Mutations in a minibinder against the universal stress protein UspA

The target is UspA, a universal stress protein from Oceanospirillaceae. Its site is a largely hydrophobic surface of helices and loops, bordered by charged side chains. Nothing here was measured: the structures and all effects on binding are computed predictions.

Target sequence: MYNTVLVPVDLAEKGYTDKVIEHALHLLSPGGNLILLTALAGYQMPLVGSFFQPGTFDKAVKQVHQKLVEFVNDELPIDAKDCTIKVVEGKPVESILSVAKESQAQVIVMASHKQSKVGYMMIGSIANKVLSHSDIPVMVVKG

Starting binder, 80 residues: SVFSMSPEDLAAVLKAIDILLDVLVQEFGNDPEVVRLAAEIKALINQVLGSTDPEFNRRKLRKIIKKAKKIMKRVKKLEQ

The binder lays helix 1 across the site, while helix 3 meets target Leu47 and Phe51. Each mutant is made from, and compared with, the best design so far, called the parent.

Glu8Lys reverses a charge on binder helix 1, where the glutamate forms a salt bridge with target Lys129. Against the parent, the mutant is predicted to bind worse. It has no reliable bound position, plausibly because an attraction to Lys129 has become a repulsion.

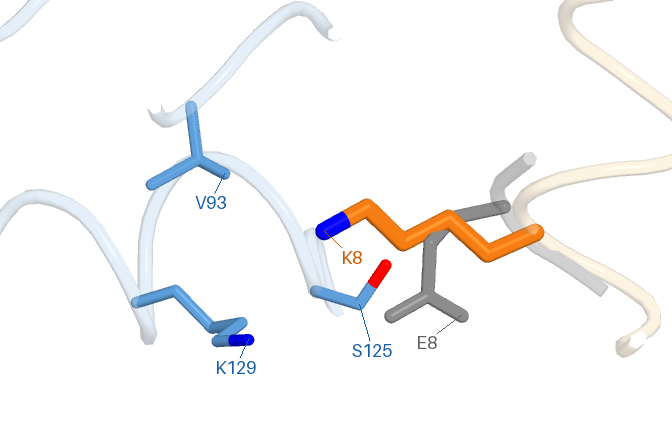
Glu8Lys, with the old side chain in gray, the new one in orange, and target Val93, Ser125 and Lys129 in blue. These views use one predicted model apiece and draw its polar contacts as dashes; a bond that most other predictions lack is treated as absent in the text.

Ile65Val shortens a helix 3 side chain that rests against target Leu47. Checked in silico, it looks like a wash. Valine only grazes Leu47, while binder Leu20 picks up target Phe57, so a small loss may be offset elsewhere. Such ties leave the parent unchanged.

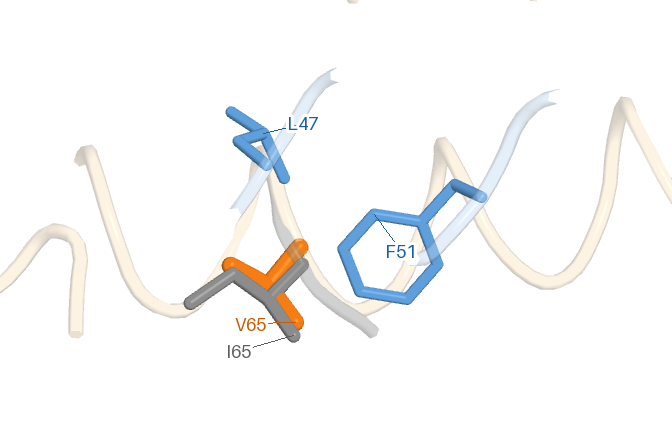
Ile65Val beside target Leu47 and Phe51.

Asp9His replaces a helix 1 aspartate that touches target Met45 and pairs with target Lys91. With this mutation, predicted affinity holds steady. Histidine keeps Met45 but gives up the salt bridge. New contacts from binder Ala16 to target Leu40, and from binder Leu20 to target Thr56 and Phe57, may compensate.

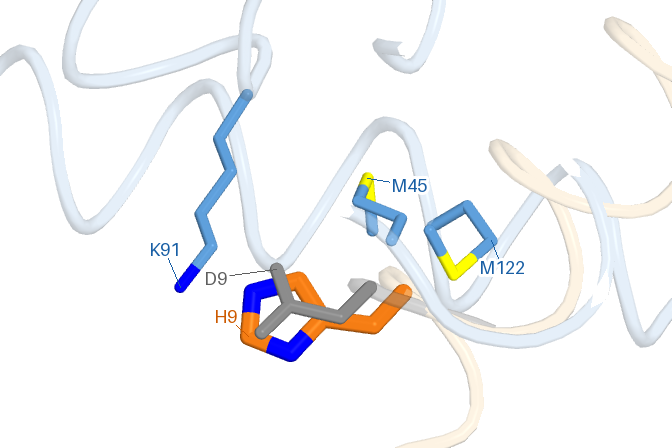
Asp9His with target Met45, Lys91 and Met122.

Gln26Arg, late in helix 1, replaces a hydrogen-bond partner of target Gln63. Computed against the parent, the outcome is flat for binding. The longer arginine forms a salt bridge with target Glu70 instead, apparently trading one polar interaction for another of similar worth.

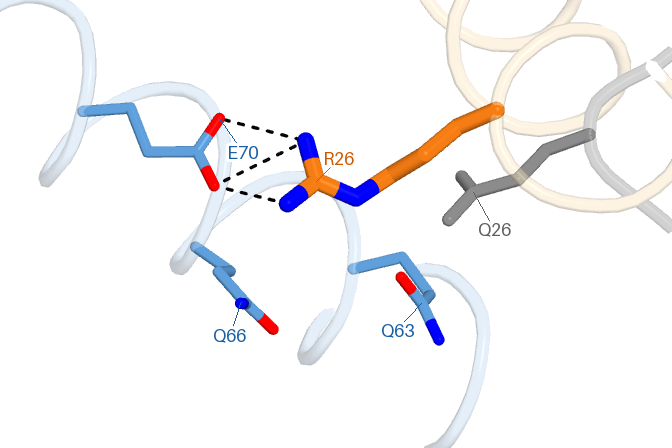
Gln26Arg near target Gln63, Gln66 and Glu70.

Val23Lys puts a long, charged side chain where a helix 1 valine nestles against target Lys59, Ala60 and Gln63. The prediction is worse than for the parent. No convincing complex emerges, and a likely reason is that lysine brings charge into a snug spot beside the target's own Lys59.

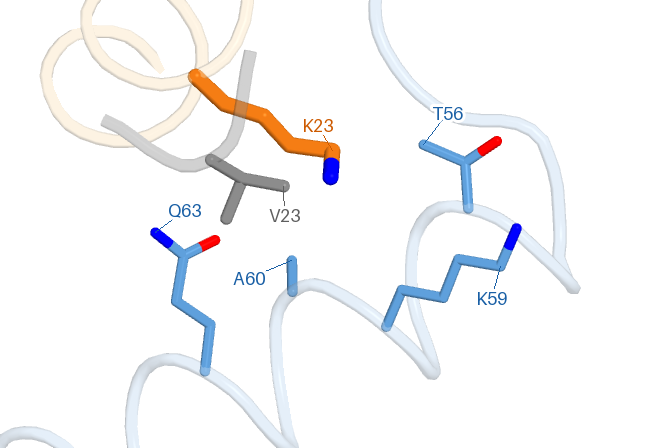
Val23Lys among target Thr56, Lys59, Ala60 and Gln63.

Leu20Ala trims a helix 1 leucine that contacts target Phe52. In silico, the change looks neutral. Alanine still reaches Phe52 and also meets target Phe51, which suggests that these rings can settle around a smaller residue in this background. The starting design remains the parent.

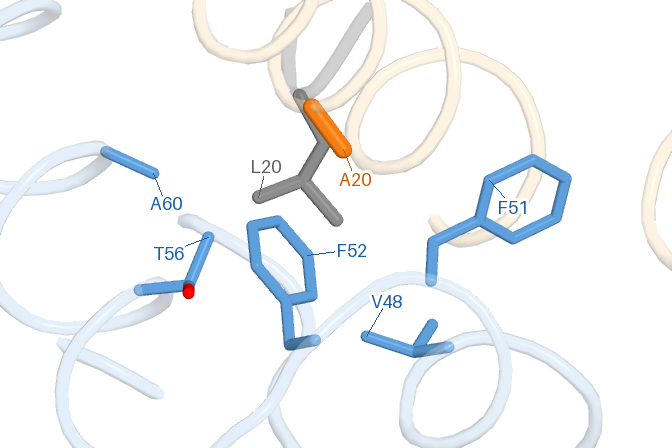
Leu20Ala with target Val48, Phe51, Phe52, Thr56 and Ala60.

Ile71Phe places an aromatic ring on helix 3, where isoleucine only brushes target Phe51. Predicted affinity rises, and this mutant becomes the parent. The ring has no persistent contact with the target, so any explanation is indirect. Binder Leu20 gains target Thr56 and Phe57, and binder Leu24 also meets Thr56, while early helix 1 loses contacts with target Lys91, Pro92 and Lys129. The ring may alter how the helices sit on the site.

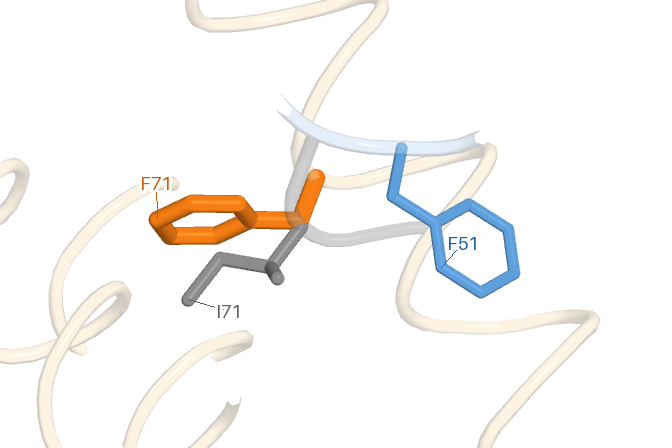
Ile71Phe and target Phe51.

Ala12Glu adds a charge to binder helix 1, where alanine now touches target Ala41. The computed effect on binding is flat, and alanine stays. Glutamate reaches target Pro92 but lies near the like charge of target Asp10. Gains nearby, including binder Ala16 against target Ala41, may balance that repulsion.

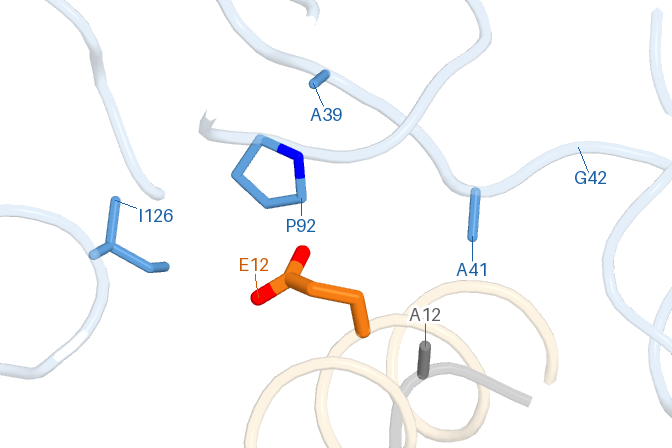
Ala12Glu with target Ala39, Ala41, Gly42, Pro92 and Ile126.

Val23Asp brings a negative charge to the valine's seat against target Lys59, Ala60 and Gln63. Relative to the parent, predicted binding is worse. Aspartate hydrogen-bonds to Gln63 but loses the valine's nonpolar contacts and makes no salt bridge with Lys59. Since either charge is unfavorable, this position probably needs hydrophobic fit.

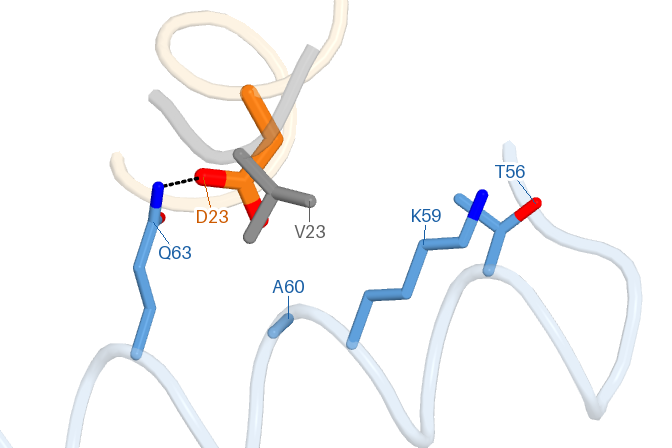
Val23Asp among target Thr56, Lys59, Ala60 and Gln63.

Lys69Met removes the charge from a helix 3 residue lying against target Phe51. Checked by computation, it makes little difference and is not kept. Methionine touches the same ring, suggesting that the aliphatic stretch of either side chain will serve.

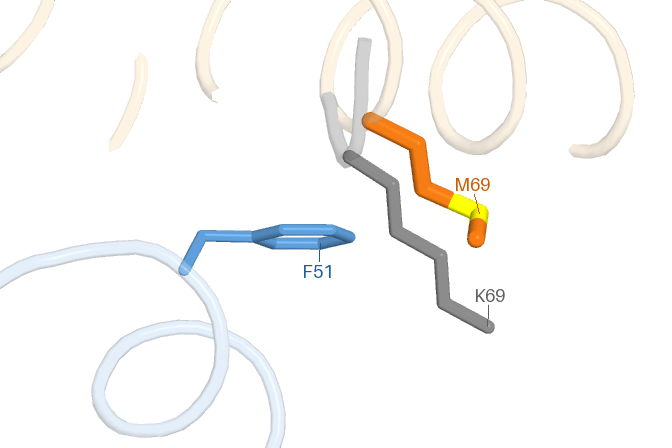
Lys69Met beside target Phe51.

Ile19Ser and Val23Trp come together on helix 1, where the isoleucine contacts target Val64 and the valine contacts target Lys59, Ala60 and Gln63. With this pair, predicted affinity falls sharply. The binder can no longer be placed with confidence. Serine may strip away a hydrophobic contact while tryptophan crowds a small space, but their effects cannot be separated.

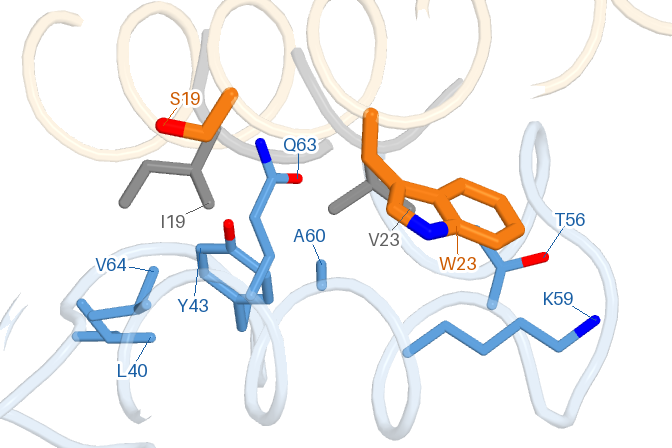
Ile19Ser and Val23Trp with target residues including Lys59, Ala60, Gln63 and Val64.

Met72Ser puts a small polar residue on helix 3, where methionine lies across target Phe51 and Phe52. Computed against the parent, the outcome is strongly positive for binding, and Ser72 is carried forward with Phe71. Serine still touches Phe51 and hydrogen-bonds to its backbone. Farther away, binder Met5, Glu8 and Asp9 regain target Pro46, Lys129 and Lys91, respectively. Removing bulk may let the whole binder seat better, so the hydrogen bond need not be the cause.

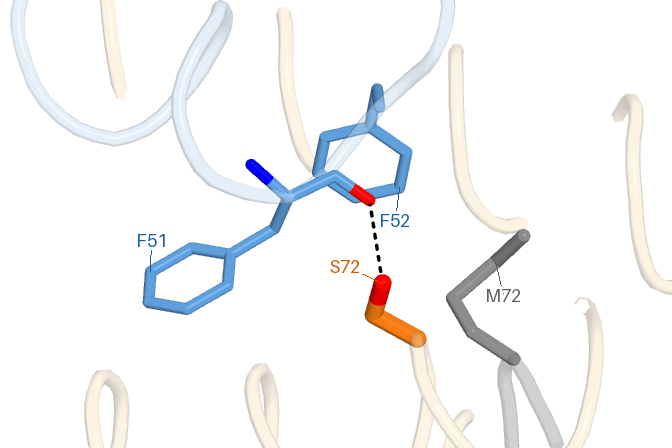
Met72Ser beside target Phe51 and Phe52.

Ala12Glu and Val13Phe enlarge neighbors on binder helix 1. In this parent the alanine touches target Pro92, and the valine target Met45 and Leu47. The mutant is predicted to bind worse. Glutamate pairs with target Lys91 and phenylalanine adds target Val48, but binder Met5, Glu8 and Asp9 lose the contacts they had just regained. The larger residues may lift that end of the binder, though neither can be blamed alone.

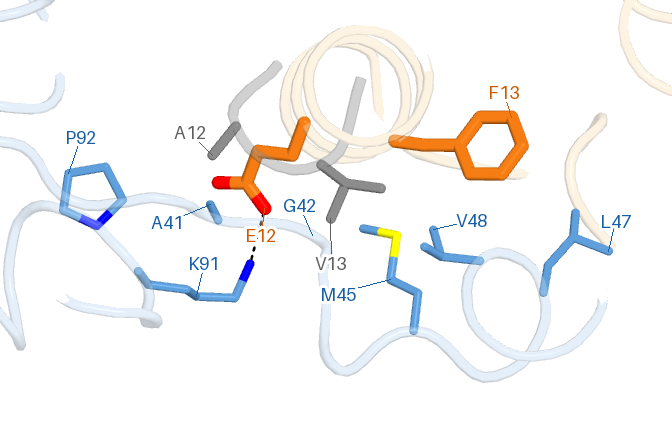
Ala12Glu and Val13Phe with target residues including Ala41, Met45, Leu47, Val48, Lys91 and Pro92.

Ile17Val takes a methyl group from a helix 1 residue touching target Leu47 and Phe52. In silico it comes out about even, and the parent stands. Valine keeps both partners, while binder Leu20 gains target Val48 and binder Ile65 loses target Leu47, seemingly a balanced exchange.

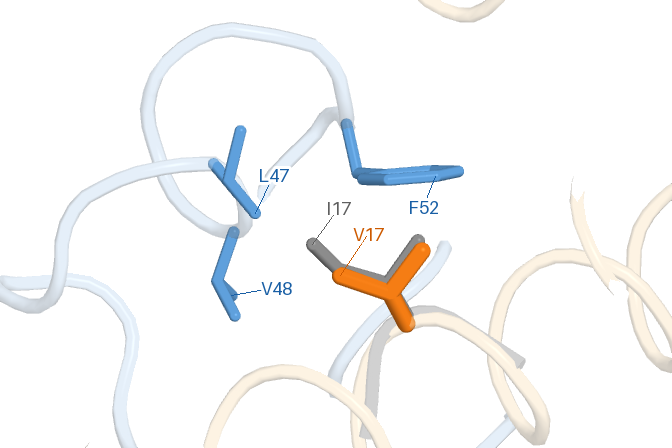
Ile17Val near target Leu47, Val48 and Phe52.

Ala68Leu enlarges a helix 3 residue that sits against target Phe51. Modelled affinity stays about level, so the parent is retained. Leucine spans target Phe51 and Phe52, but binder Ser72 loses its hold on Phe51, hydrogen bond included. The gain and the loss may cancel.

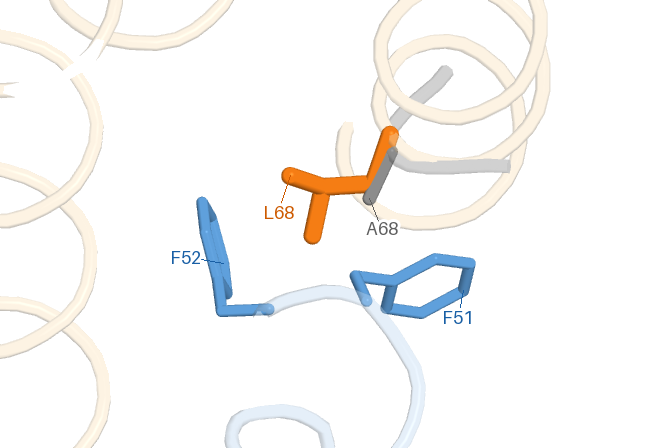
Ala68Leu beside target Phe51 and Phe52.

Leu24Phe and Gln26Asn alter late helix 1, where the leucine contacts target Phe52 and Thr56 and the glutamine hydrogen-bonds to target Gln63. The computed outcome is strongly negative for binding. Phenylalanine keeps the leucine's partners, but binder Ile17 and Leu21 lose target Phe52, and the shorter asparagine finds no stable partner. Crowding by the ring and loss of the hydrogen bond could both contribute.

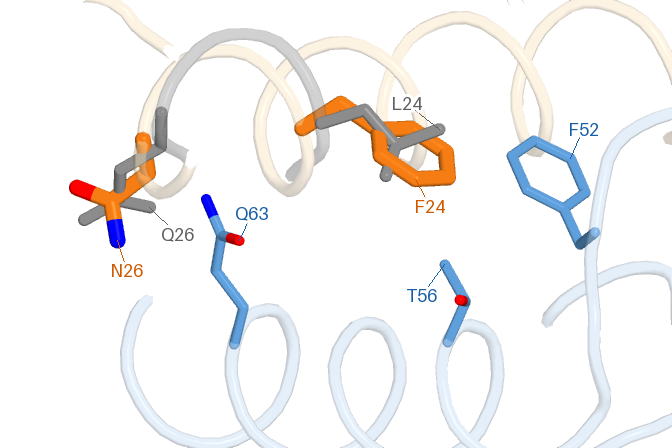
Leu24Phe and Gln26Asn with target Phe52, Thr56 and Gln63.

Ile17Val and Leu20Ala shrink the middle of helix 1. The isoleucine touches target Leu47 and Phe52, and the leucine now reaches target Phe52, Thr56, Phe57 and Ala60. Against the parent, predicted binding is far worse. Alanine meets only target Phe51 and Phe52, and binder Lys15 loses its salt bridge to target Glu13. Ile17Val alone is neutral in this parent, which points to Leu20Ala or the combination. The starting design may tolerate alanine because its leucine is less engaged.

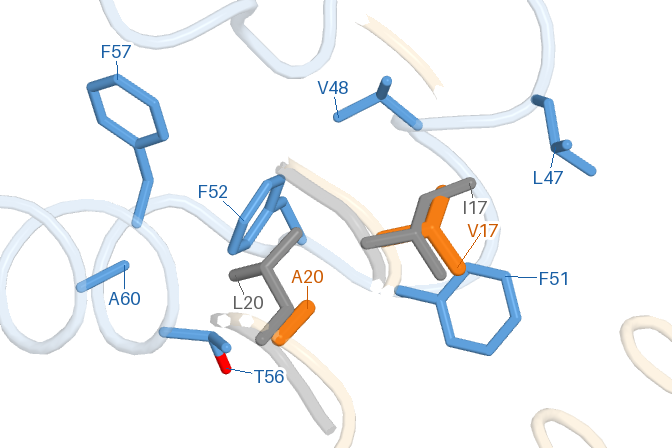
Ile17Val and Leu20Ala with target residues including Leu47, Phe51, Phe52, Thr56, Phe57 and Ala60.

Met5Arg and Val23Met change a binder loop residue resting on target Pro46 and the helix 1 valine against target Thr56, Lys59 and Ala60. Checked in silico, the pair looks like a major downgrade. Arginine leaves Pro46 and approaches the like charge of target Lys91. Methionine keeps the valine's partners and adds target Gln63, but binder Ile19, Leu21 and Glu27 lose contacts. Repulsion, crowding or both may be responsible.

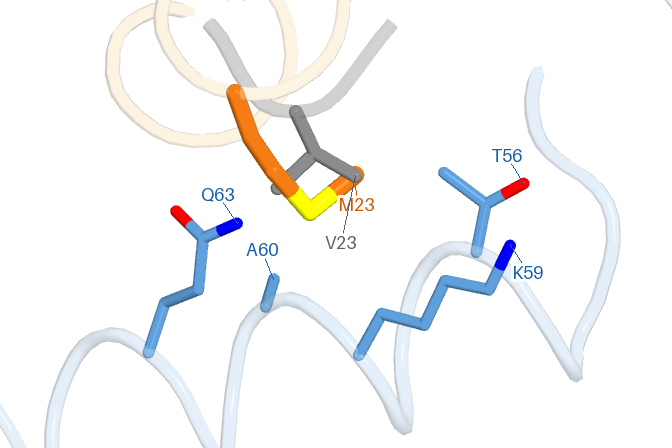
Val23Met among target Thr56, Lys59, Ala60 and Gln63.

Ile17Val and Ala68Leu combine a smaller residue on helix 1, where isoleucine meets target Leu47 and Phe52, with a larger one on helix 3, where alanine meets target Phe51. With both, predicted affinity rises, and the pair is kept. Valine retains its partners, leucine covers both target rings, and binder Leu20 gains target Val48, although binder Ser72 lets go of Phe51. Each mutation is neutral alone, so the benefit belongs to the pair. Perhaps valine leaves room for leucine around Phe52.

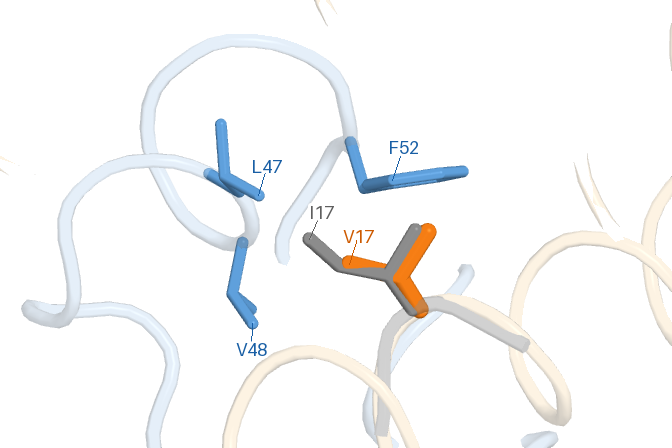
Ile17Val with target Leu47, Val48 and Phe52.

This last mutant is the best overall, carrying Ile17Val, Ala68Leu, Ile71Phe and Met72Ser. It is predicted to bind far better than the start, with a confidently modelled interface.

Final binder: SVFSMSPEDLAAVLKAVDILLDVLVQEFGNDPEVVRLAAEIKALINQVLGSTDPEFNRRKLRKIIKKLKKFSKRVKKLEQ

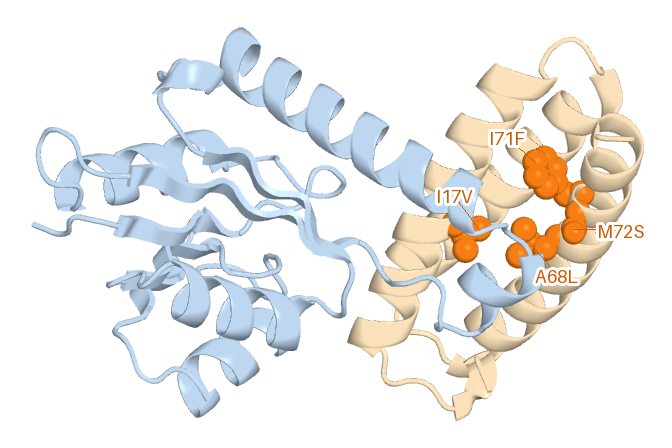
The final complex, with the target in pale blue, the binder in pale orange and side chains that differ from the start as orange spheres.

The predictions favor an aliphatic binder face around target Leu47, Phe51 and Phe52, built from Val13, Val17, Leu20, Leu21 and Leu24 on helix 1 and Ile65 and Leu68 on helix 3. Size matters in combination: Val17 and Leu68 help together, whereas shrinking positions 17 and 20 together is very costly. Helix 3 also does better with a small serine at 72 and phenylalanine at 71, though neither holds a steady target contact in the final complex. Binder position 23 favors a compact, nonpolar valine, with hydrophobic Ile19 nearby against target Ala60 and Val64.

Around this center, the favored design matches the target's charges, pairing binder Glu8 with target Lys129, binder Lys15 with target Asp10 and Glu13, and binder Glu27 with target Lys59. Binder positions 9, 26 and 69 each tolerate an alternative. The predictions argue against lysine at 8 and either charge at 23. Less certainly, because the evidence comes from paired mutations, they also discourage arginine at 5, serine at 19, asparagine at 26 and extra bulk at 13, 23 or 24.